Mutating a minibinder against a blue copper domain protein

A glutamate, with an aspartate beside it, gives a distinctly acidic edge to a site made of loops, which otherwise offer glycines, small polar side chains, a leucine and an isoleucine. The target is a blue (type 1) copper domain-containing protein from Gemmatimonadota, possibly just one domain of it, and the binder is a 78-residue minibinder. All structures and changes in binding described here are computed predictions, and none has been measured.

Target sequence: MQRLLILTTALTALAACSEHSAPSGVGGTTVAVEDNRFTPQQLPIASGSTVTWQWRGGSLHNVTFDDGPTSTTQEDGQFQRQFTAAGTYPYHCTIHGLAMSGSVVVQ

Starting binder sequence: SRRRRRFKFRNPTARRNFLRLLRRQVRRVGGGQARQALQAIAARPTISAATIQTFIEIIEREMRRNGRRRRLRLLLLY

Modelled complex:
């Protein structure tokens, strides 16, 4: 009885460890445009990377940077921007304002 | 989900009449966001409830913005 409980506990702990392997700040170069958020909200990338925003919600959004290229207002599709200079590049959806904002962190 | 459900228009005339109504609202309030939203709607043969709701929100915001501008002009004149 106790040995079977220990084995099942060990299996759940291994599954939990597997889940921990994904959440670090090191990831891909894709941001989901959802209703009404950007996922991830902060995206760390290497210099020279191209970021792709993919619309995955059903509503109108845009990706608007203070200092660079800006997407059209879309309900689906993609937008891409390449980053070279190190720094933090904040952006938002002008429809939903600062409540729907994100950043790209170029290292 | 309900935000992703897309509605078909009964026929092309019904779609044109709907777009005419939206275009009238865009003309009334003005602004780039309203024009861009209309352009996105007109590019597709169907529409979602979420997009209709967002369009209404844009129109209402532009109406409030226009009211503030009119009040400011009156204050500056007097």
């Amino acid at each position: 009885m106790q040995r079977l409980l220990i084995l099942t506990t060990a299996l759940t702990a291994l599954a939990a460890c597997s889940e921990h392997s994904a959440p670090s700040g090191v990831g891909g170069t894709t941001v989901a445009v959802e209703d009404n958020r950007f996922t991830p909200q902060q995206l760390p990338i290497a210099s020279g990377s191209t970021v792709t925003w993919q619309w995955r919600g059903g509503s109108l959004h845009n990706v608007t940077f203070d200092d660079g290229p800006t997407s059209t207002t879309q309900e689906d599709g993609q937008f891409q921007r390449q980053f070279t200079a190190a720094g933090t590049y904040p952006y938002h959806c002008t429809i939903h304002g600062l409540a729907m904002s994100g950043s790209v962190v170029v290292q | 989900s309900r935000r992703r459900r897309r509605f078909k228009f009964r026929n092309p005339t019904a779609r044109r009449n709907f777009l005419r109504l939206l275009r009238r609202q865009v003309r009334r309030v003005g602004g780039g966001q309203a024009r861009q939203a209309l352009q996105a709607i007109a590019a597709r043969p169907t529409i979602s409830a979420a997009t209709i709701q967002t369009f209404i929100e844009i129109i209402e915001r532009e109406m409030r913005r226009n009211g503030r501008r009119r009040r400011l002009r009156l204050l500056l004149l007097y």

At the start, the binder's helix 3 lies against the target's Ser59, Leu60 and Ile95, and helix 2 reaches the target's Thr73 and Thr94. Two loop arginines face the acidic edge, Glu75 and Asp76. Every mutation is in the binder, and each mutant is built from the best design so far.

1. T51N changes a helix 3 threonine that packs on the target's Leu60 and hydrogen-bonds to Glu75 and the Gly58 backbone. With T51N in place, the target is predicted to be engaged less well than by the starting design. No reliable pose emerges. Asparagine is still polar, but it lacks threonine's branch and methyl group, which may be what suits the leucine.

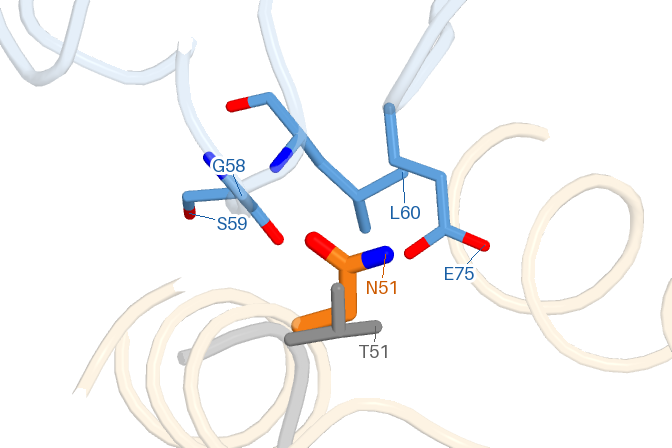
T51N laid onto the earlier pose, with the old side chain gray, the new one orange and the target's Gly58, Ser59, Leu60 and Glu75 blue. Throughout, dashed lines are the polar contacts of just the one model drawn; only those that persist from model to model count as bonds in the text.

2. Q33D alters helix 2, where Gln33 rests on the target's Thr94 and hydrogen-bonds to its side chain and backbone. The mutation seems to diminish predicted affinity sharply, and the binder's placement becomes uncertain. Aspartate is shorter and has no amide to donate a hydrogen bond, so it may be unable to replace glutamine in this arrangement.

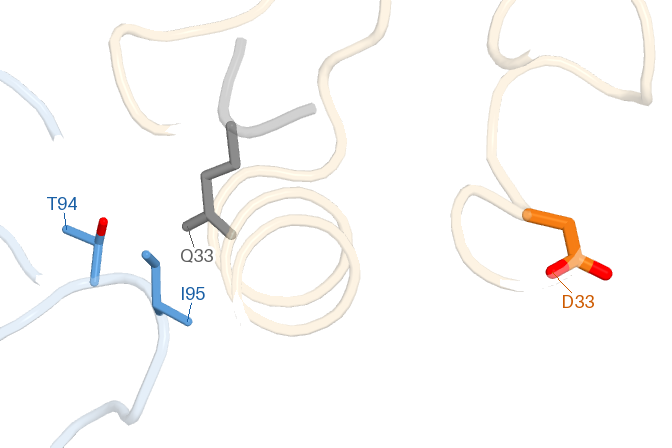
Q33D laid onto the earlier pose, beside the target's Thr94 and Ile95.

3. A37G+R44A changes a helix 2 alanine that grazes the target's Leu60, and a loop arginine that packs on Glu75 and forms salt bridges with Glu75 and Asp76. Compared with the best design so far, the mutant is predicted to bind far worse. It has no dependable pose. Alanine cannot pair with the acids, and glycine may loosen the helix, but the two effects cannot be separated.

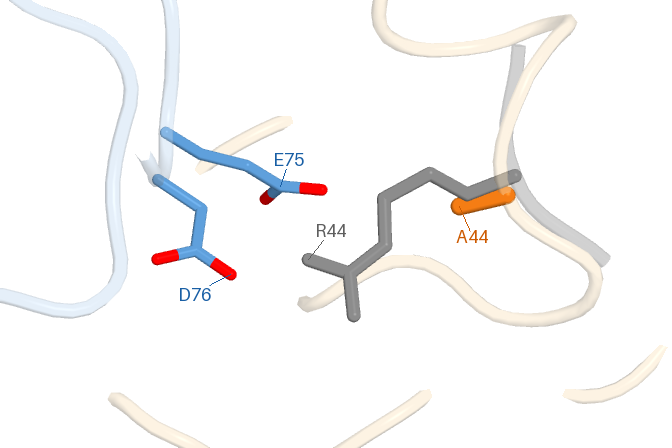
R44A, with the target's Glu75 and Asp76.

4. V26A trims a helix 1 valine that has no lasting contact with the target. Swapping in alanine is expected to leave an about equally good binder, and the change is not kept. Ala26 is also out of contact, though the pose shifts and the binder's Gln33 loses its hydrogen bond to the side chain of the target's Thr94. That bond may be dispensable.

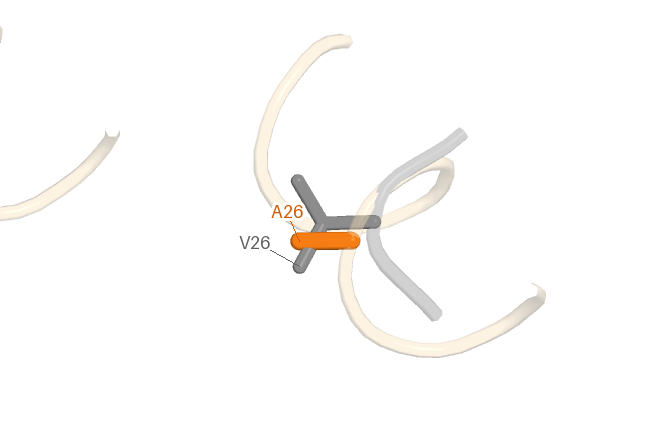
V26A, with no target residue close enough to be drawn.

5. R44H replaces the loop arginine paired with the target's Glu75 and Asp76. With histidine in place, modelled engagement is worse than for the best design so far. The pose is unresolved. Histidine is shorter and mostly uncharged at neutral pH, which probably makes it a poor partner for two carboxylates.

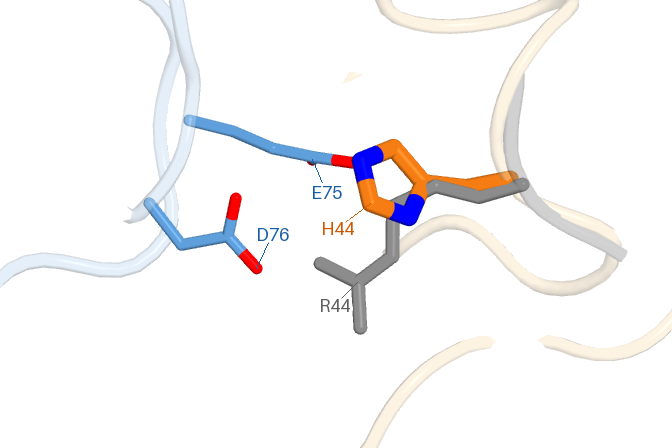
R44H laid onto the earlier pose, near the target's Glu75 and Asp76.

6. T54S acts on a helix 3 threonine that hydrogen-bonds to the target's Ser59 and packs on Leu60 and Ile95. It seems to diminish predicted affinity, and no trustworthy pose is found. Serine keeps the hydroxyl but drops the methyl, suggesting that a snug fit against the two hydrophobic side chains matters.

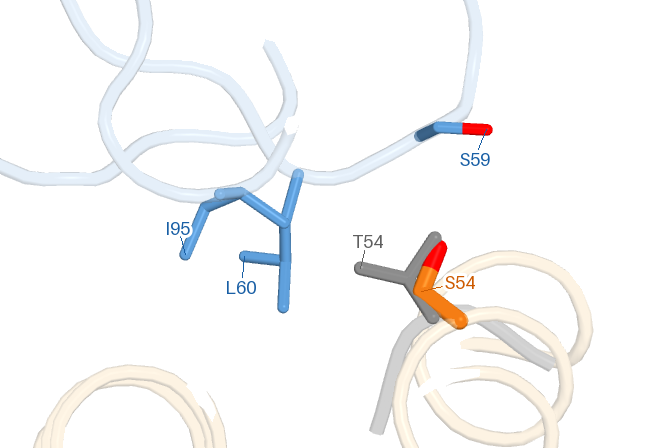
T54S, with the target's Ser59, Leu60 and Ile95.

7. Q33F+E57K changes the glutamine bonded to the target's Thr94 and a helix 3 glutamate that only brushes the target's His96. Set against the best design so far, its computed binding is worse. The new contacts cannot be read reliably. Phenylalanine's side chain cannot hydrogen-bond to the threonine, and lysine reverses a charge, so either could be responsible.

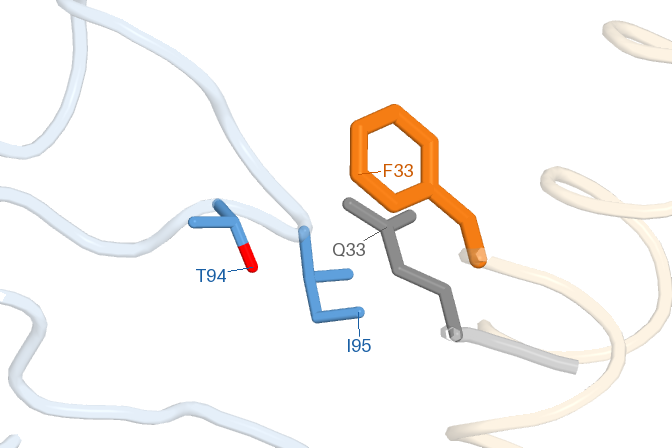
Q33F, with the target's Thr94 and Ile95.

8. Q33N shortens the same glutamine at the target's Thr94 by one methylene. Swapping in asparagine is predicted to give a much weaker binder, with no settled pose. The amide survives, so reach or geometry may be the difficulty on this version of the binder.

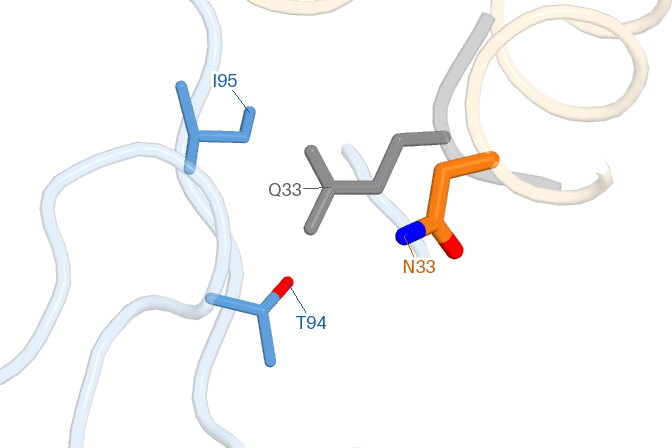
Q33N laid onto the earlier pose, beside the target's Thr94 and Ile95.

9. R3G removes a loop side chain that lightly touches the target's Asp35 and Gly58. With R3G in place, predicted engagement is about unchanged, and the mutation is not kept. Gly3 just grazes the target's Gly58. In a shifted pose, the binder's Ala50 gains packing on Gly58, while its Gln33 loses the bond to the Thr94 side chain and its Thr54 leaves Ile95. These changes may roughly cancel.

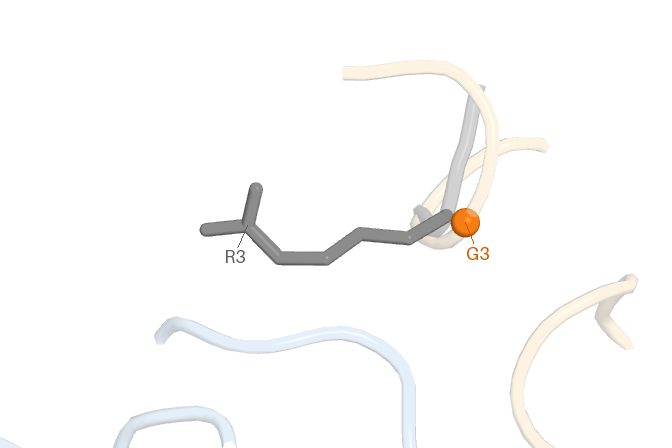
R3G, with the old binder laid onto the new pose and no target residue close enough to be drawn.

10. R3S puts serine at that same glancing contact with the target's Asp35 and Gly58. It seems to leave predicted affinity intact and is not carried forward. Ser3 still skims both residues. The gain and losses seen with glycine recur, and the binder's Arg44 also stops packing on the target's Glu75. Position 3 appears not to need its charge.

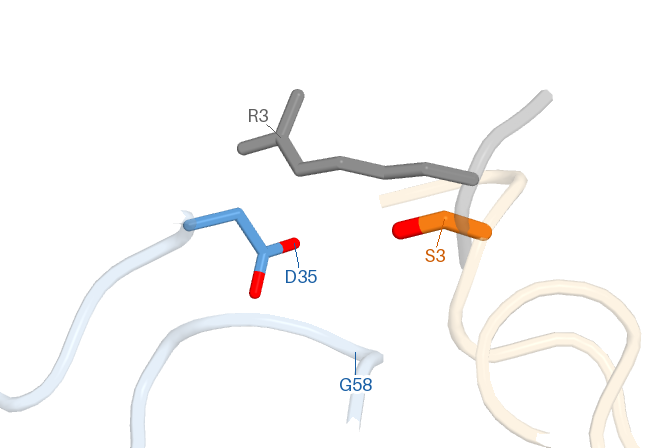
R3S, with the target's Asp35 and Gly58.

11. S48Q lengthens a loop serine that hydrogen-bonds to the backbone of the target's Gly58. Against the best design so far, the mutant's modelled binding is judged worse. Its placement is unclear. Glutamine may be too long for a spot so near the target's main chain.

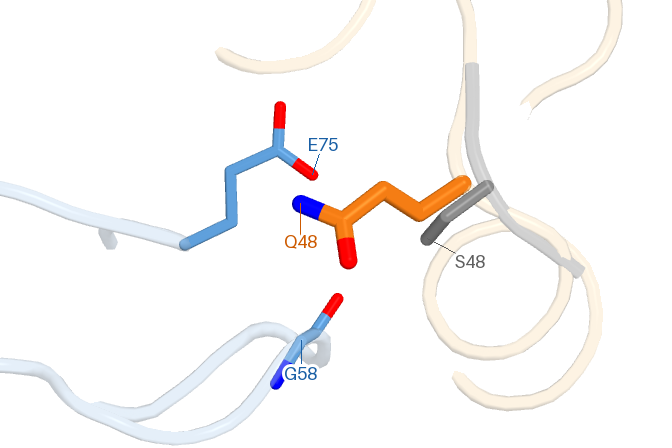
S48Q laid onto the earlier pose, near the target's Gly58 and Glu75.

12. R4H changes a loop arginine that hydrogen-bonds to the backbone of the target's Arg56. Swapping in histidine is expected to make a much stronger binder, and this becomes the best design so far. His4 hydrogen-bonds to the target's Asp35 and Ser59 and packs on Gly58. The binder's Ser48 and Thr51 lose their bonds to the Gly58 backbone, and its Ala50 comes off Ser59. The ring probably more than compensates, since it can both donate and accept hydrogen bonds while lying close to a glycine.

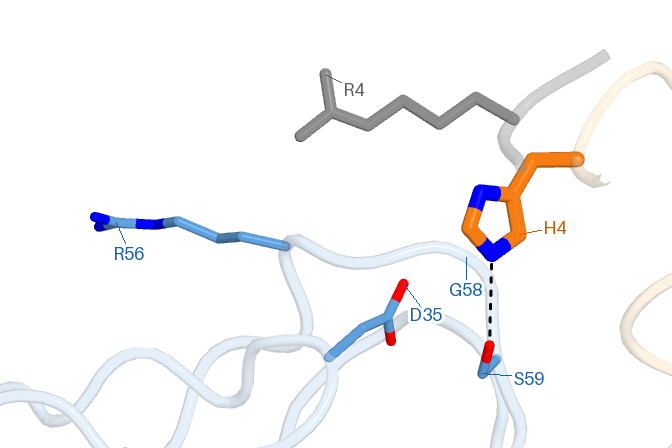
R4H, with the target's Asp35, Arg56, Gly58 and Ser59.

13. A37S adds a hydroxyl to the helix 2 alanine at the fringe of the target's Leu60. With serine there, the target is predicted to be engaged far less well than by the R4H design. No credible pose remains. So light a contact hardly explains the drop, though a polar group may sit badly by the leucine or weaken the helix.

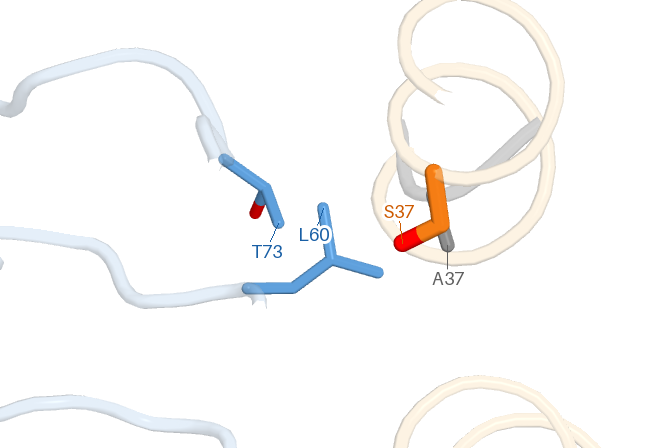
A37S, with the target's Leu60 and Thr73.

14. V26A+R44K combines a change at the non-contacting helix 1 valine with one at the arginine that pairs with the target's Glu75 and Asp76. The pair seems to enhance predicted affinity, and both mutations are carried forward with R4H. The pose shifts, Ala26 stays clear of the target, and Lys44 keeps the packing and salt bridges. Lysine's compact charged tip may fit the acids better. V26A alone was neutral, but on an earlier design, so the credit remains uncertain.

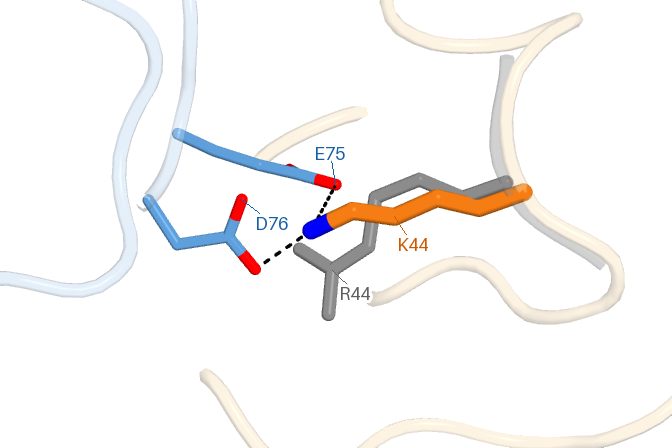
R44K, with the old binder laid onto the new pose, beside the target's Glu75 and Asp76.

15. R24L replaces a helix 1 arginine that makes no persistent target contact. Compared with the best design so far, its computed binding is about equivalent, and it is not kept. Leu24 makes no steady contact either, which may explain the tolerance. The pose shifts, and the binder's Arg3 picks up a hydrogen bond to the target's Ser59 without evident benefit.

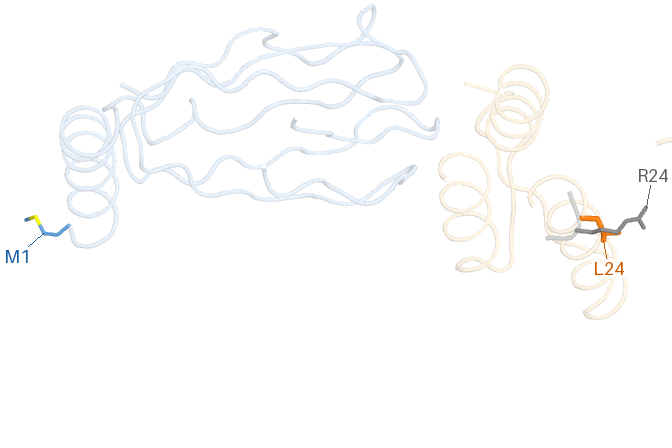
R24L, with the target's Met1.

16. Q53N+E60R changes two helix 3 residues, neither in steady contact with the target. Swapping in both is predicted to leave a much weaker binder. The new side chains also lack steady contacts, but the pose moves and the binder's His4 loses its hydrogen bond to the target's Ser59. The effect is probably indirect, perhaps through helix stability or added positive charge, and cannot be assigned to either mutation.

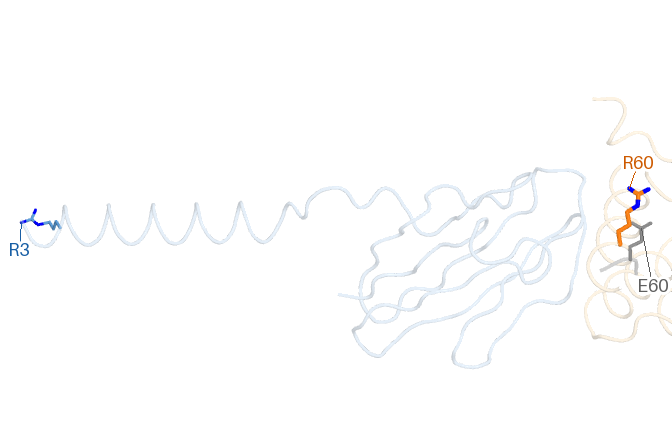
E60R, with the target's Arg3.

17. Q33D is now made on the design carrying R4H+V26A+R44K, where Gln33 holds only a hydrogen bond to the backbone of the target's Thr94. With aspartate in place, modelled engagement is far better, making this the best design so far. Asp33 hydrogen-bonds to the Thr94 side chain and packs on Thr94 and Ile95. As the pose shifts, the binder gains hydrogen bonds to the target's backbone: His4 to Gly57, Gln36 to Thr73 and Arg61 to Thr94. The same mutation was strongly unfavorable in mutant 2, so the intervening changes probably position the binder where a short carboxylate can reach the threonine hydroxyl.

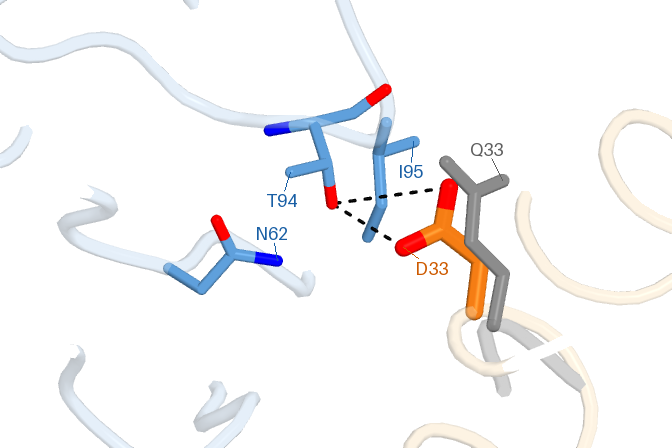
Q33D, with the target's Asn62, Thr94 and Ile95.

18. K44R restores arginine in place of the lysine that packs on the target's Glu75 and pairs with Glu75 and Asp76. It seems to diminish predicted affinity greatly, and the pose is no longer well defined. This single change isolates a preference for lysine in the current design. Charge is unchanged, so arginine's longer, broader end probably fits this arrangement poorly.

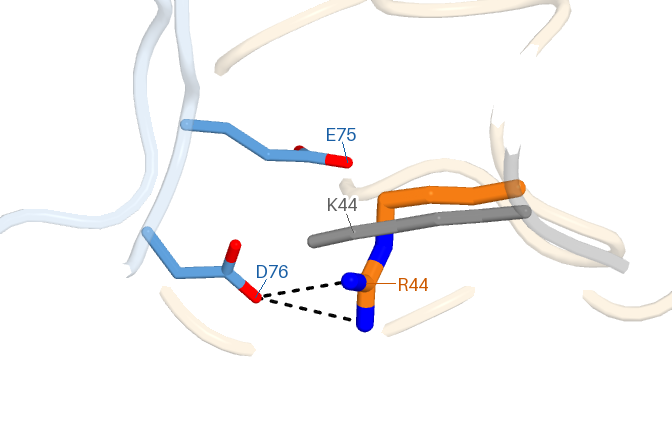
K44R, with the target's Glu75 and Asp76.

19. R6V+T54M changes a loop arginine that forms a salt bridge with the target's Glu75, and the helix 3 threonine packed on Leu60 and Ile95. Weighed against the best design so far, the mutant is predicted to bind far worse. No convincing pose results. Valine cannot make the salt bridge, and methionine may crowd the hydrophobic contact, but their shares are unknown.

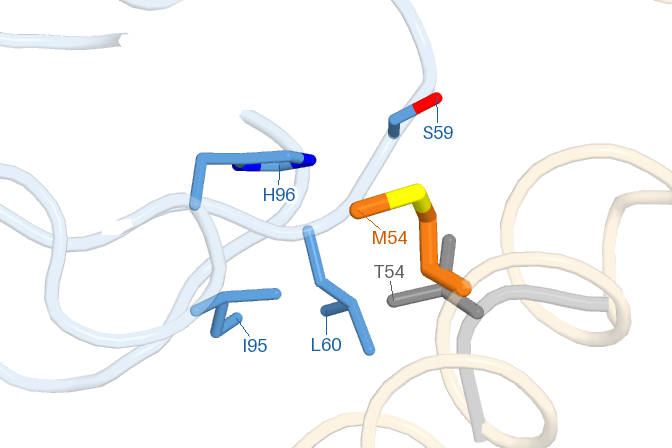
T54M, with the target's Ser59, Leu60, Ile95 and His96.

The best design overall is mutant 17, which carries R4H+V26A+Q33D+R44K. It is predicted to bind far better than the starting design, and its interface is modelled with confidence.

Final binder sequence: SRRHRRFKFRNPTARRNFLRLLRRQARRVGGGDARQALQAIAAKPTISAATIQTFIEIIEREMRRNGRRRRLRLLLLY

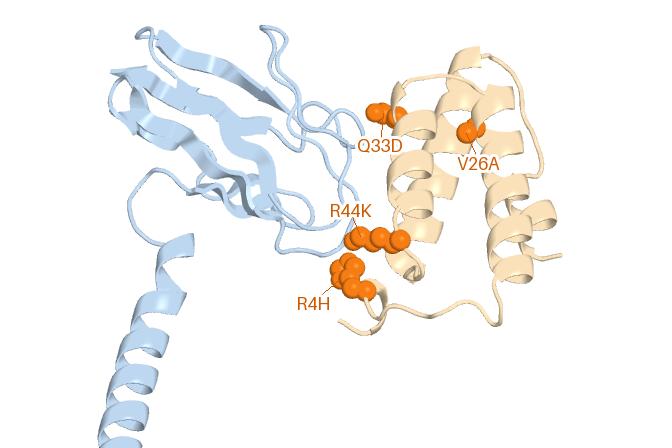
The final complex, with the target pale blue, the binder pale orange and the side chains that differ from the start as orange spheres.

For this target, the predictions favor closely fitted polar contacts around a small hydrophobic patch. On one side, histidine at binder position 4 lies on the target's Gly58 and hydrogen-bonds to Asp35, Ser59 and the Gly57 backbone. The target's acidic edge favors positive partners: the binder's Arg6 pairs with Glu75, and position 44 pairs with both Glu75 and Asp76, with lysine preferred in the final design. Aspartate at binder position 33 suits the target's Thr94, but only in the later design, so it should be judged in context.

The target's Leu60 and Ile95 are covered by the binder's branched Thr51, Thr54 and Ile58, with Thr51 also bonding to Glu75. The binder's Gln36 bonds to the target's Thr73, and its Arg61 to the backbone of Thr94 and Ile95, although neither was varied, nor was Ile58.

The predictions argue against asparagine at binder position 51, serine at 54 or 37, histidine at 44, glutamine at 48 and, at least on the starting design, asparagine at 33. Binder positions 3, 24 and 26 tolerate the substitutions tried. Lack of contact does not guarantee such freedom, however, since Q53N+E60R carries a large predicted cost without either residue steadily touching the target.